A binder at this site must cover aromatic rings and prolines while accommodating the charged side chains among them, which are costly to strip of water without a polar partner. The target is a bacterial colicin D immunity protein domain-containing protein, and the binder is a nanobody. Every structure and binding outcome described here is computed rather than measured.

Target sequence: MTKREQLYYLLEAFKRGEYDIPTFCEAYQDVFYPDIPYDELTHSELAVFDALGEVVARFSPHEDDFKACPGFYRTAKEIEAAIQKASSDLSKQS

Starting nanobody: QVQLVESGGGLVQSGDSLRLSCTASGRNFKIVAMGWYRQAPGKRRELVADITYYGSTFYADSVKGRFTISRDNTKDTVYLQMNSLKPEDTAVYYCNALTSSSFRRYWGKGTQVTVSS

Backbone model:
């Protein structure tokens, strides 16, 4: 599978309930980094996947991180919202 | 497992600069965030600075404008440039890293920074 196919697969698999948030974040980062698939994505697709990557990279399950770094880390609920936004943004690009 | 090795600590005078570095090594890891905490004698460990893989940064108010965190993702290394050091900055500085595979946070052994007046 290409990286583009893997990224879309992850979004659909999350929608189907096949991934919890920590597992999605791990899998997403394994696909998207370090070799960002510039050649496989349109500019608008890249913008969406890059924005999602920024949010996913800030996920932490550790409450102490939120106390130590106010506004820096993202909760599971915030990641879920970002995944839904990414899926919505991608569906608008046809 | 991830191992973190700090370097760059030492004894300096007020107003001096110092640069800390910390390198992560190990097997089957990807680091999503790295950072620096510090602990002065009799005090709780406090955040100094944090940085994500993408370069987004967070600084404690006490160090904003004086300290700069950066990272080299190709070397899994984080740096802390500490300018205009004050005696209040005296502490053991601990490197930390958050991994993506288990979202565990790893800590270095620490490096002493001492700022004399």

Residues are numbered sequentially along each chain, without an antibody scheme, and all mutations are in the nanobody.

The first trial combines Y54V in CDR2 with F103Y in CDR3, and computed binding goes up sharply. Valine keeps contact with target Y33 and A57, giving up the hydrogen bond to Y33 and the packing against target G53 and E54. Y103 loses target C25 but retains P22, F59, P61 and a backbone hydrogen bond to H62, while binder S56 gains contact with target F72. Neither mutation can be credited alone, and both are carried forward.

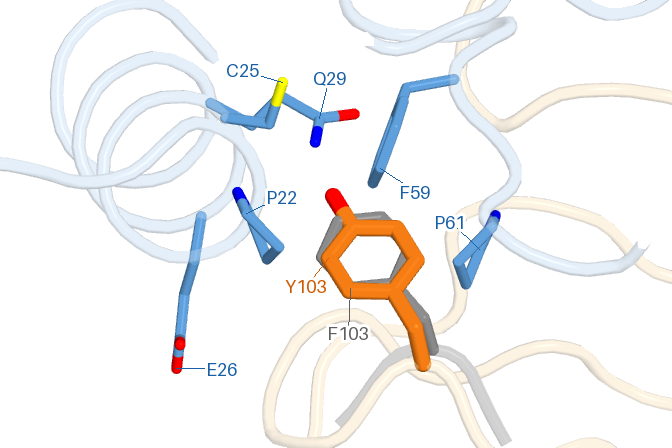
F103Y is shown with the old side chain in gray, the new in orange, and target residues including P22, F59 and P61 in blue. The close-ups each come from a single predicted structure, whose polar contacts are dashed; the text follows the consensus of the predictions, so the two can differ.

S100E, in CDR3, ranks far worse than this new best design. The serine lies against target E26, and the variant has no reliable predicted placement. Repulsion between the two glutamates is a plausible cause.

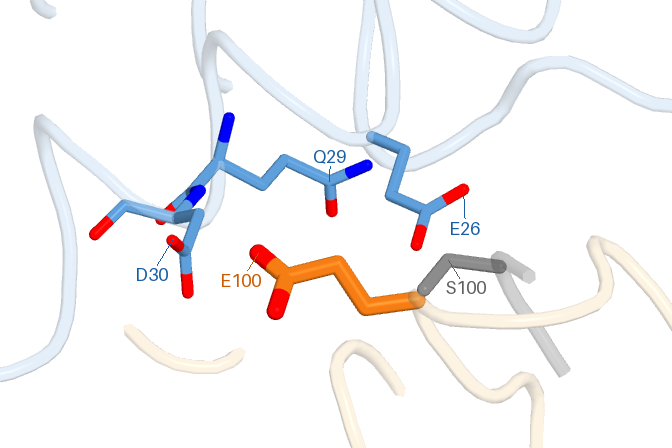
S100E is shown beside target E26, Q29 and D30.

Pairing V54A with R105M in CDR3 gives a much poorer predicted binder. The complex cannot be modelled with confidence. Methionine cannot reproduce arginine's salt bridge to target D65 or its hydrogen bond to Y73, and alanine offers less surface to target Y33 and A57. Either loss could be responsible.

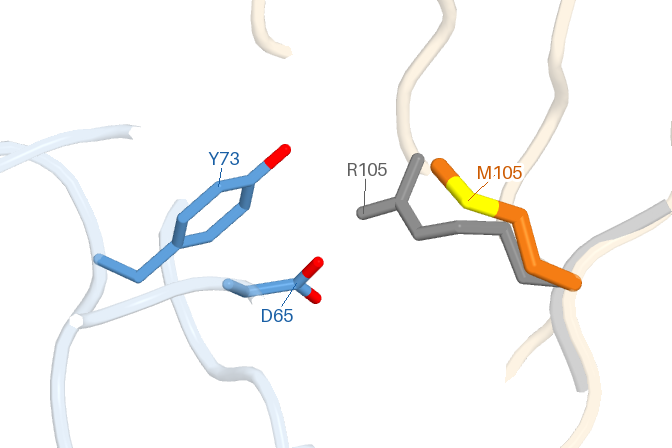
R105M is overlaid on the earlier pose near target D65 and Y73.

With Y53H in CDR2, computed binding goes up. Histidine preserves the packing against target Y33 and adds a hydrogen bond to target Q29, although binder S56 loses its bond to target R58. The smaller ring seems to suit a spot that offers both an aromatic face and an amide. H53 joins the best design so far.

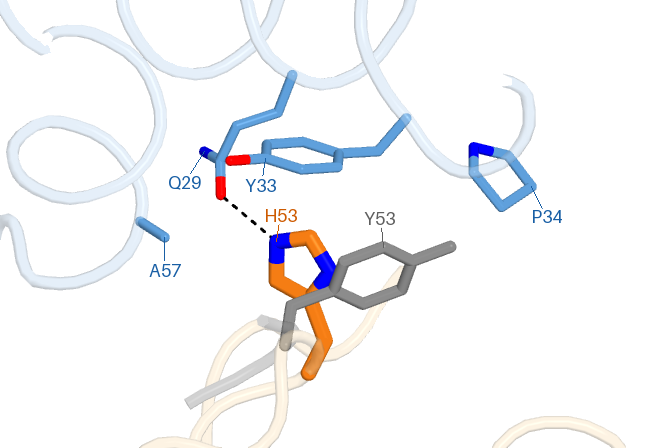
Y53H is shown with target Q29, Y33, P34 and A57.

The CDR3 mutation L98I ranks far worse. Leucine only grazes target F59, S60, H62 and Y73, and isoleucine brushes D65 and Y73. Despite some new contacts elsewhere, target Y73 loses its packing with binder A33 and its hydrogen bond from binder R105. Branching nearer the backbone may disturb these neighbours.

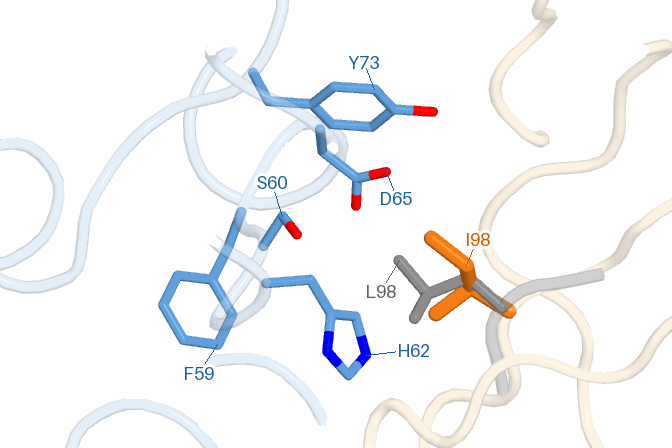
L98I is shown among target F59, S60, H62, D65 and Y73.

When T52W and V54L enter CDR2 together, computed binding drops steeply. The original threonine rests on target F72 and the valine on target Y33 and A57. Both replacements are larger, so crowding is possible, but there is no dependable structure in which to check it.

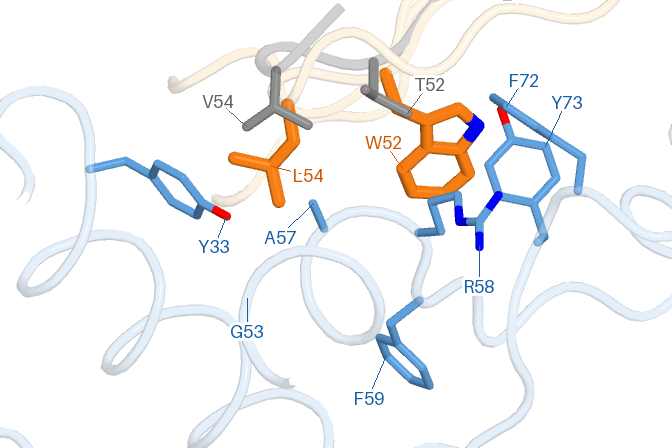
T52W and V54L are overlaid on the earlier pose near target Y33, A57 and F72.

Restoring the starting tyrosine through V54Y makes a poorer predicted binder. The ring hydrogen-bonds to target D50 and lies along G53, E54 and A57, but valine's contact with target Y33 disappears, as does that of binder S56 with target F72. The new contacts apparently do not compensate, so valine is favoured in this background.

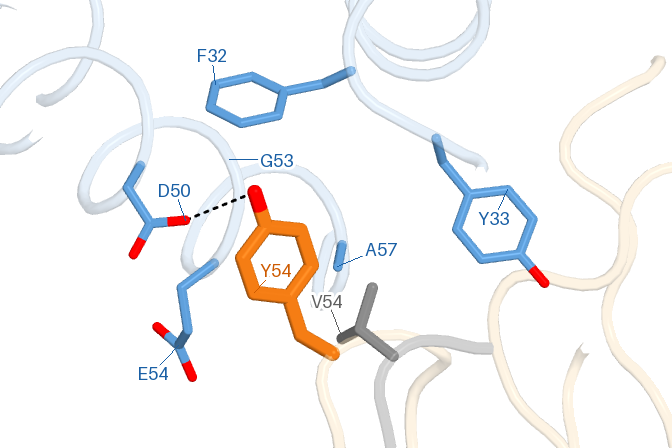
V54Y is shown with target Y33, D50, G53, E54 and A57.

The CDR2 pair T52K and S56P ranks far worse. Both original residues touch target F72, and the variant's placement is uncertain. Lysine would bring a long, charged chain to that ring, while proline could distort the loop.

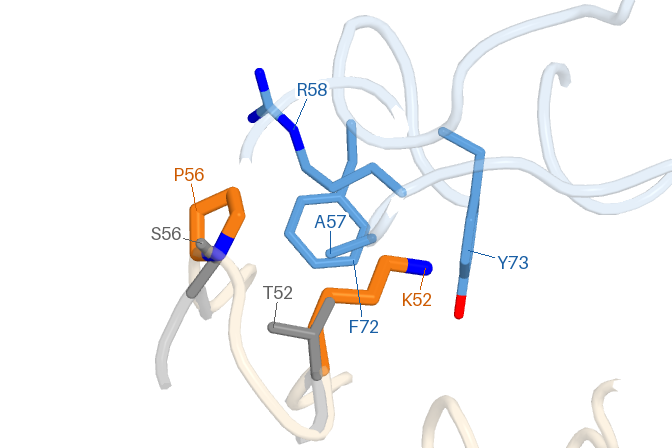
T52K and S56P are overlaid on the earlier pose beside target A57, R58, F72 and Y73.

D50K in CDR2, together with R104H in CDR3, sends computed binding far down. No convincing complex emerges. Binder D50 touches target C69 and hydrogen-bonds to Y73, whereas binder R104 scarcely reaches target H62. The charge reversal is therefore the likelier cause, though it is not tested alone.

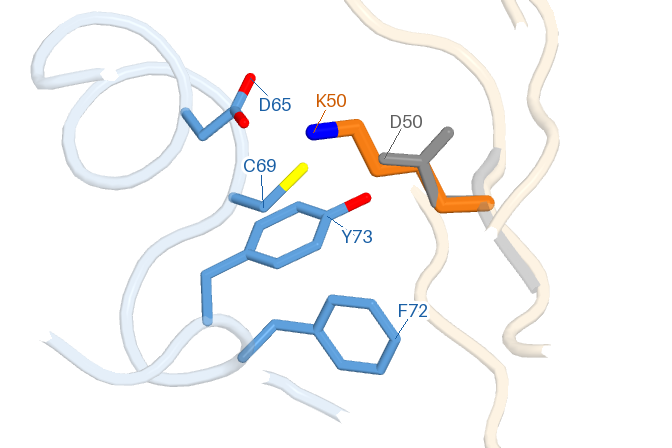
D50K is overlaid on the earlier pose near target D65, C69, F72 and Y73.

R105N alone yields a much poorer predicted binder. Asparagine is neutral and probably too short to replace arginine's links to target D65 and Y73, and the binding mode is left unresolved. As a single mutation, it gives direct evidence that the predictions depend on this arginine.

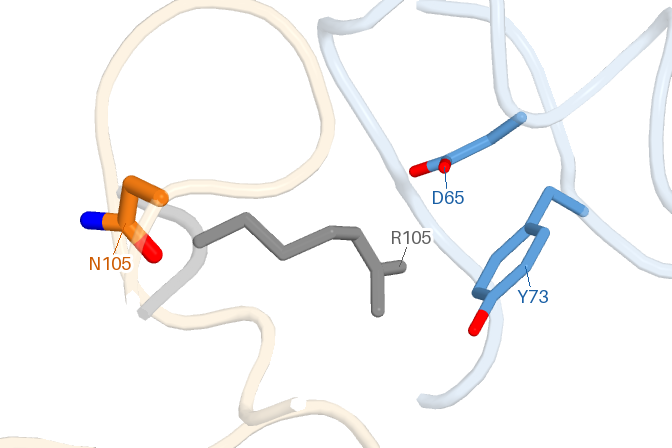
R105N is overlaid on the earlier pose beside target D65 and Y73.

S101V in CDR3 leaves computed binding about the same. Either side chain only skims target E26, and binder S100 gains contact with that residue. The position appears peripheral, and the serine is retained.

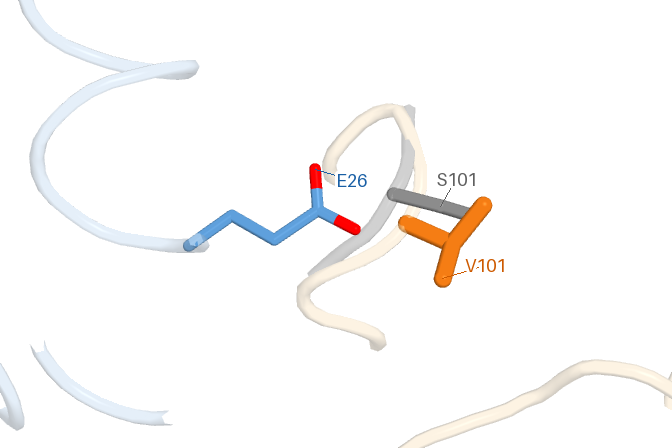
S101V is shown next to target E26.

V54F ranks far worse than the best design so far. Phenylalanine reaches target F32, G53, E54 and A57 but leaves Y33. Binder H53 also loses its hydrogen bond to target Q29, and binder A33 its contact with target Y73, suggesting that the ring is accommodated at its neighbours' expense.

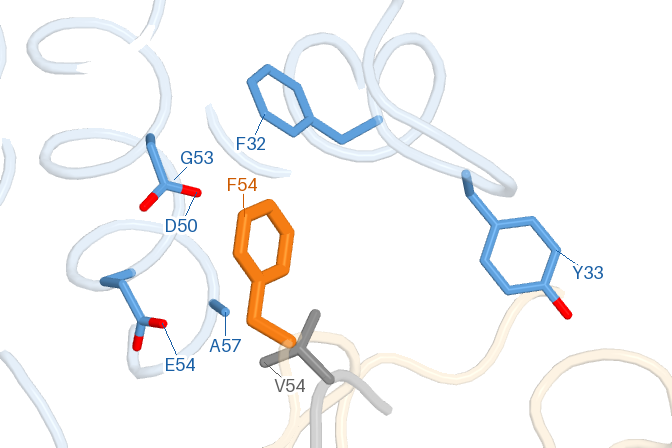
V54F is shown with target F32, Y33, G53, E54 and A57.

Computed binding goes down with L98N. Unlike the lightly engaged leucine, asparagine hydrogen-bonds to target D65, and binder R105 gains a salt bridge to target D64. However, binder D50 now sits near the like charge of target D65, and target Y73 loses the same contacts from binder A33 and R105 as with isoleucine. Leucine may thus matter mainly by organising the residues around Y73.

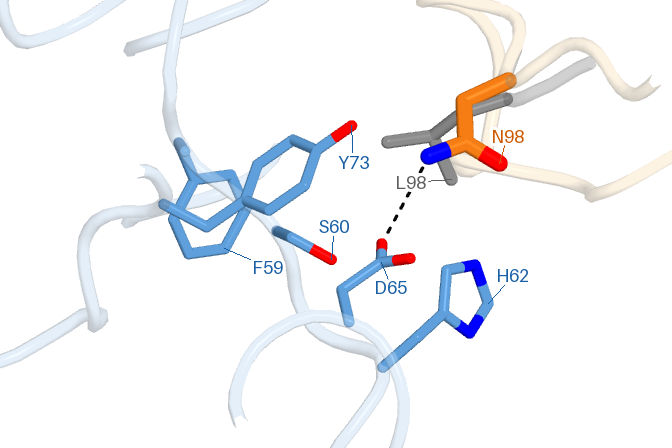
L98N is shown among target F59, S60, H62, D65 and Y73.

The double mutant carrying D50W and L98D is a far poorer predicted binder. Its position on the target is unreliable. Tryptophan removes the carboxylate that bonds to target Y73, and aspartate in place of leucine could repel target D65, but the two effects cannot be separated.

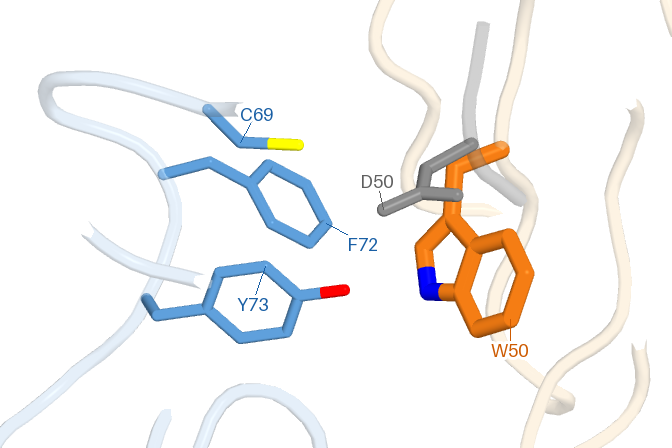
D50W is shown with target C69, F72 and Y73.

Combining T52D with S101R also ranks far worse. Aspartate would put a charge where threonine meets the nonpolar ring of target F72, while arginine replaces a serine that hardly contacts target E26. Burying the acid may be the problem, although without a trustworthy complex neither mutation can be singled out.

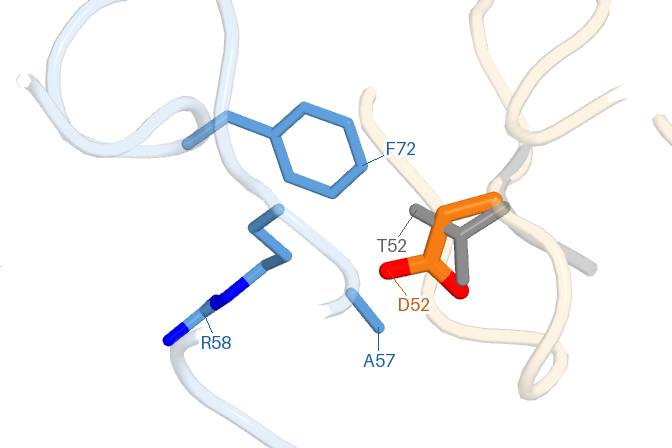
T52D is overlaid on the earlier pose near target A57, R58 and F72.

A33V in CDR1 produces a better predicted binder. Like alanine, valine packs against target Y73, and its extra methyl groups plausibly fill the space more snugly. Binder T52 gains contact with target A57, while binder S56 trades target F72 for a hydrogen bond to target E54. The mutation is kept.

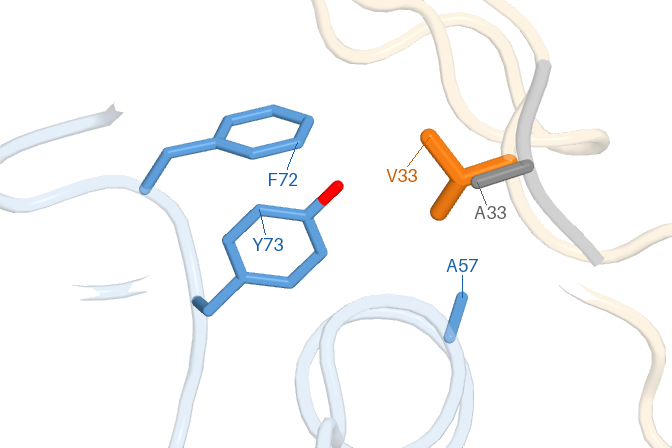
A33V is shown with target A57, F72 and Y73.

On this updated background, V54Y lowers computed binding greatly. Tyrosine again exchanges target Y33 for G53 and E54 while keeping A57, this time without the hydrogen bond to target D50. Binder K30 gains contact with target Y33, but that is apparently no substitute.

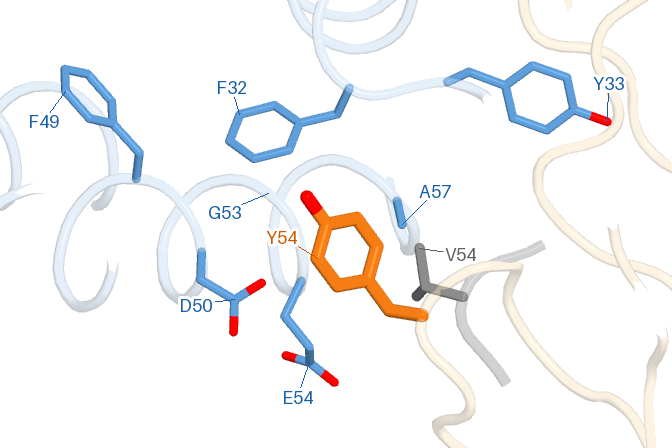
V54Y is shown with target Y33, F49, G53, E54 and A57.

The best design overall carries A33V, Y53H, Y54V and F103Y. It ranks far better than the starting nanobody, and its interface is predicted with confidence.

Final nanobody: QVQLVESGGGLVQSGDSLRLSCTASGRNFKIVVMGWYRQAPGKRRELVADITHVGSTFYADSVKGRFTISRDNTKDTVYLQMNSLKPEDTAVYYCNALTSSSYRRYWGKGTQVTVSS

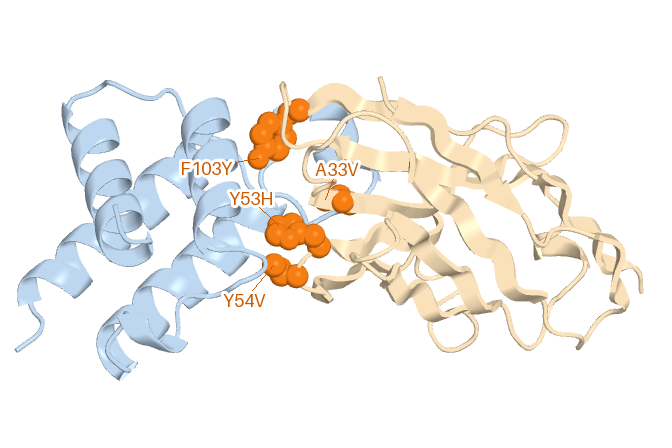
The final complex shows the target in pale blue and the binder in pale orange, with side chains that differ from the start as orange spheres.

The predictions favour a binder that fits closely around target F72 and Y73. On the nanobody, this means a small branched hydrophobe at 33, a hydrogen-bonding aspartate at 50, a compact neutral threonine at 52, leucine at 98 and an arginine at 105 that reaches both target D65 and Y73. Binder L47 and F58, never varied, add nonpolar cover around target C69. Near target Y33 and A57, the preferred binder residues are valine at 54 and, at 53, a histidine able to bond to target Q29. An aromatic ring at binder position 103 covers target P22, F59 and P61, though no trial isolates tyrosine against phenylalanine.

The predictions disfavour aromatic bulk at binder position 54, glutamate at 100 facing target E26, and the tested replacements of binder L98 and R105. Evidence from paired mutations also argues against bulk or new charge at binder positions 50 and 52. An added hydrogen bond is no guarantee of better computed binding, particularly when it comes at the cost of contacts with target Y33 or Y73.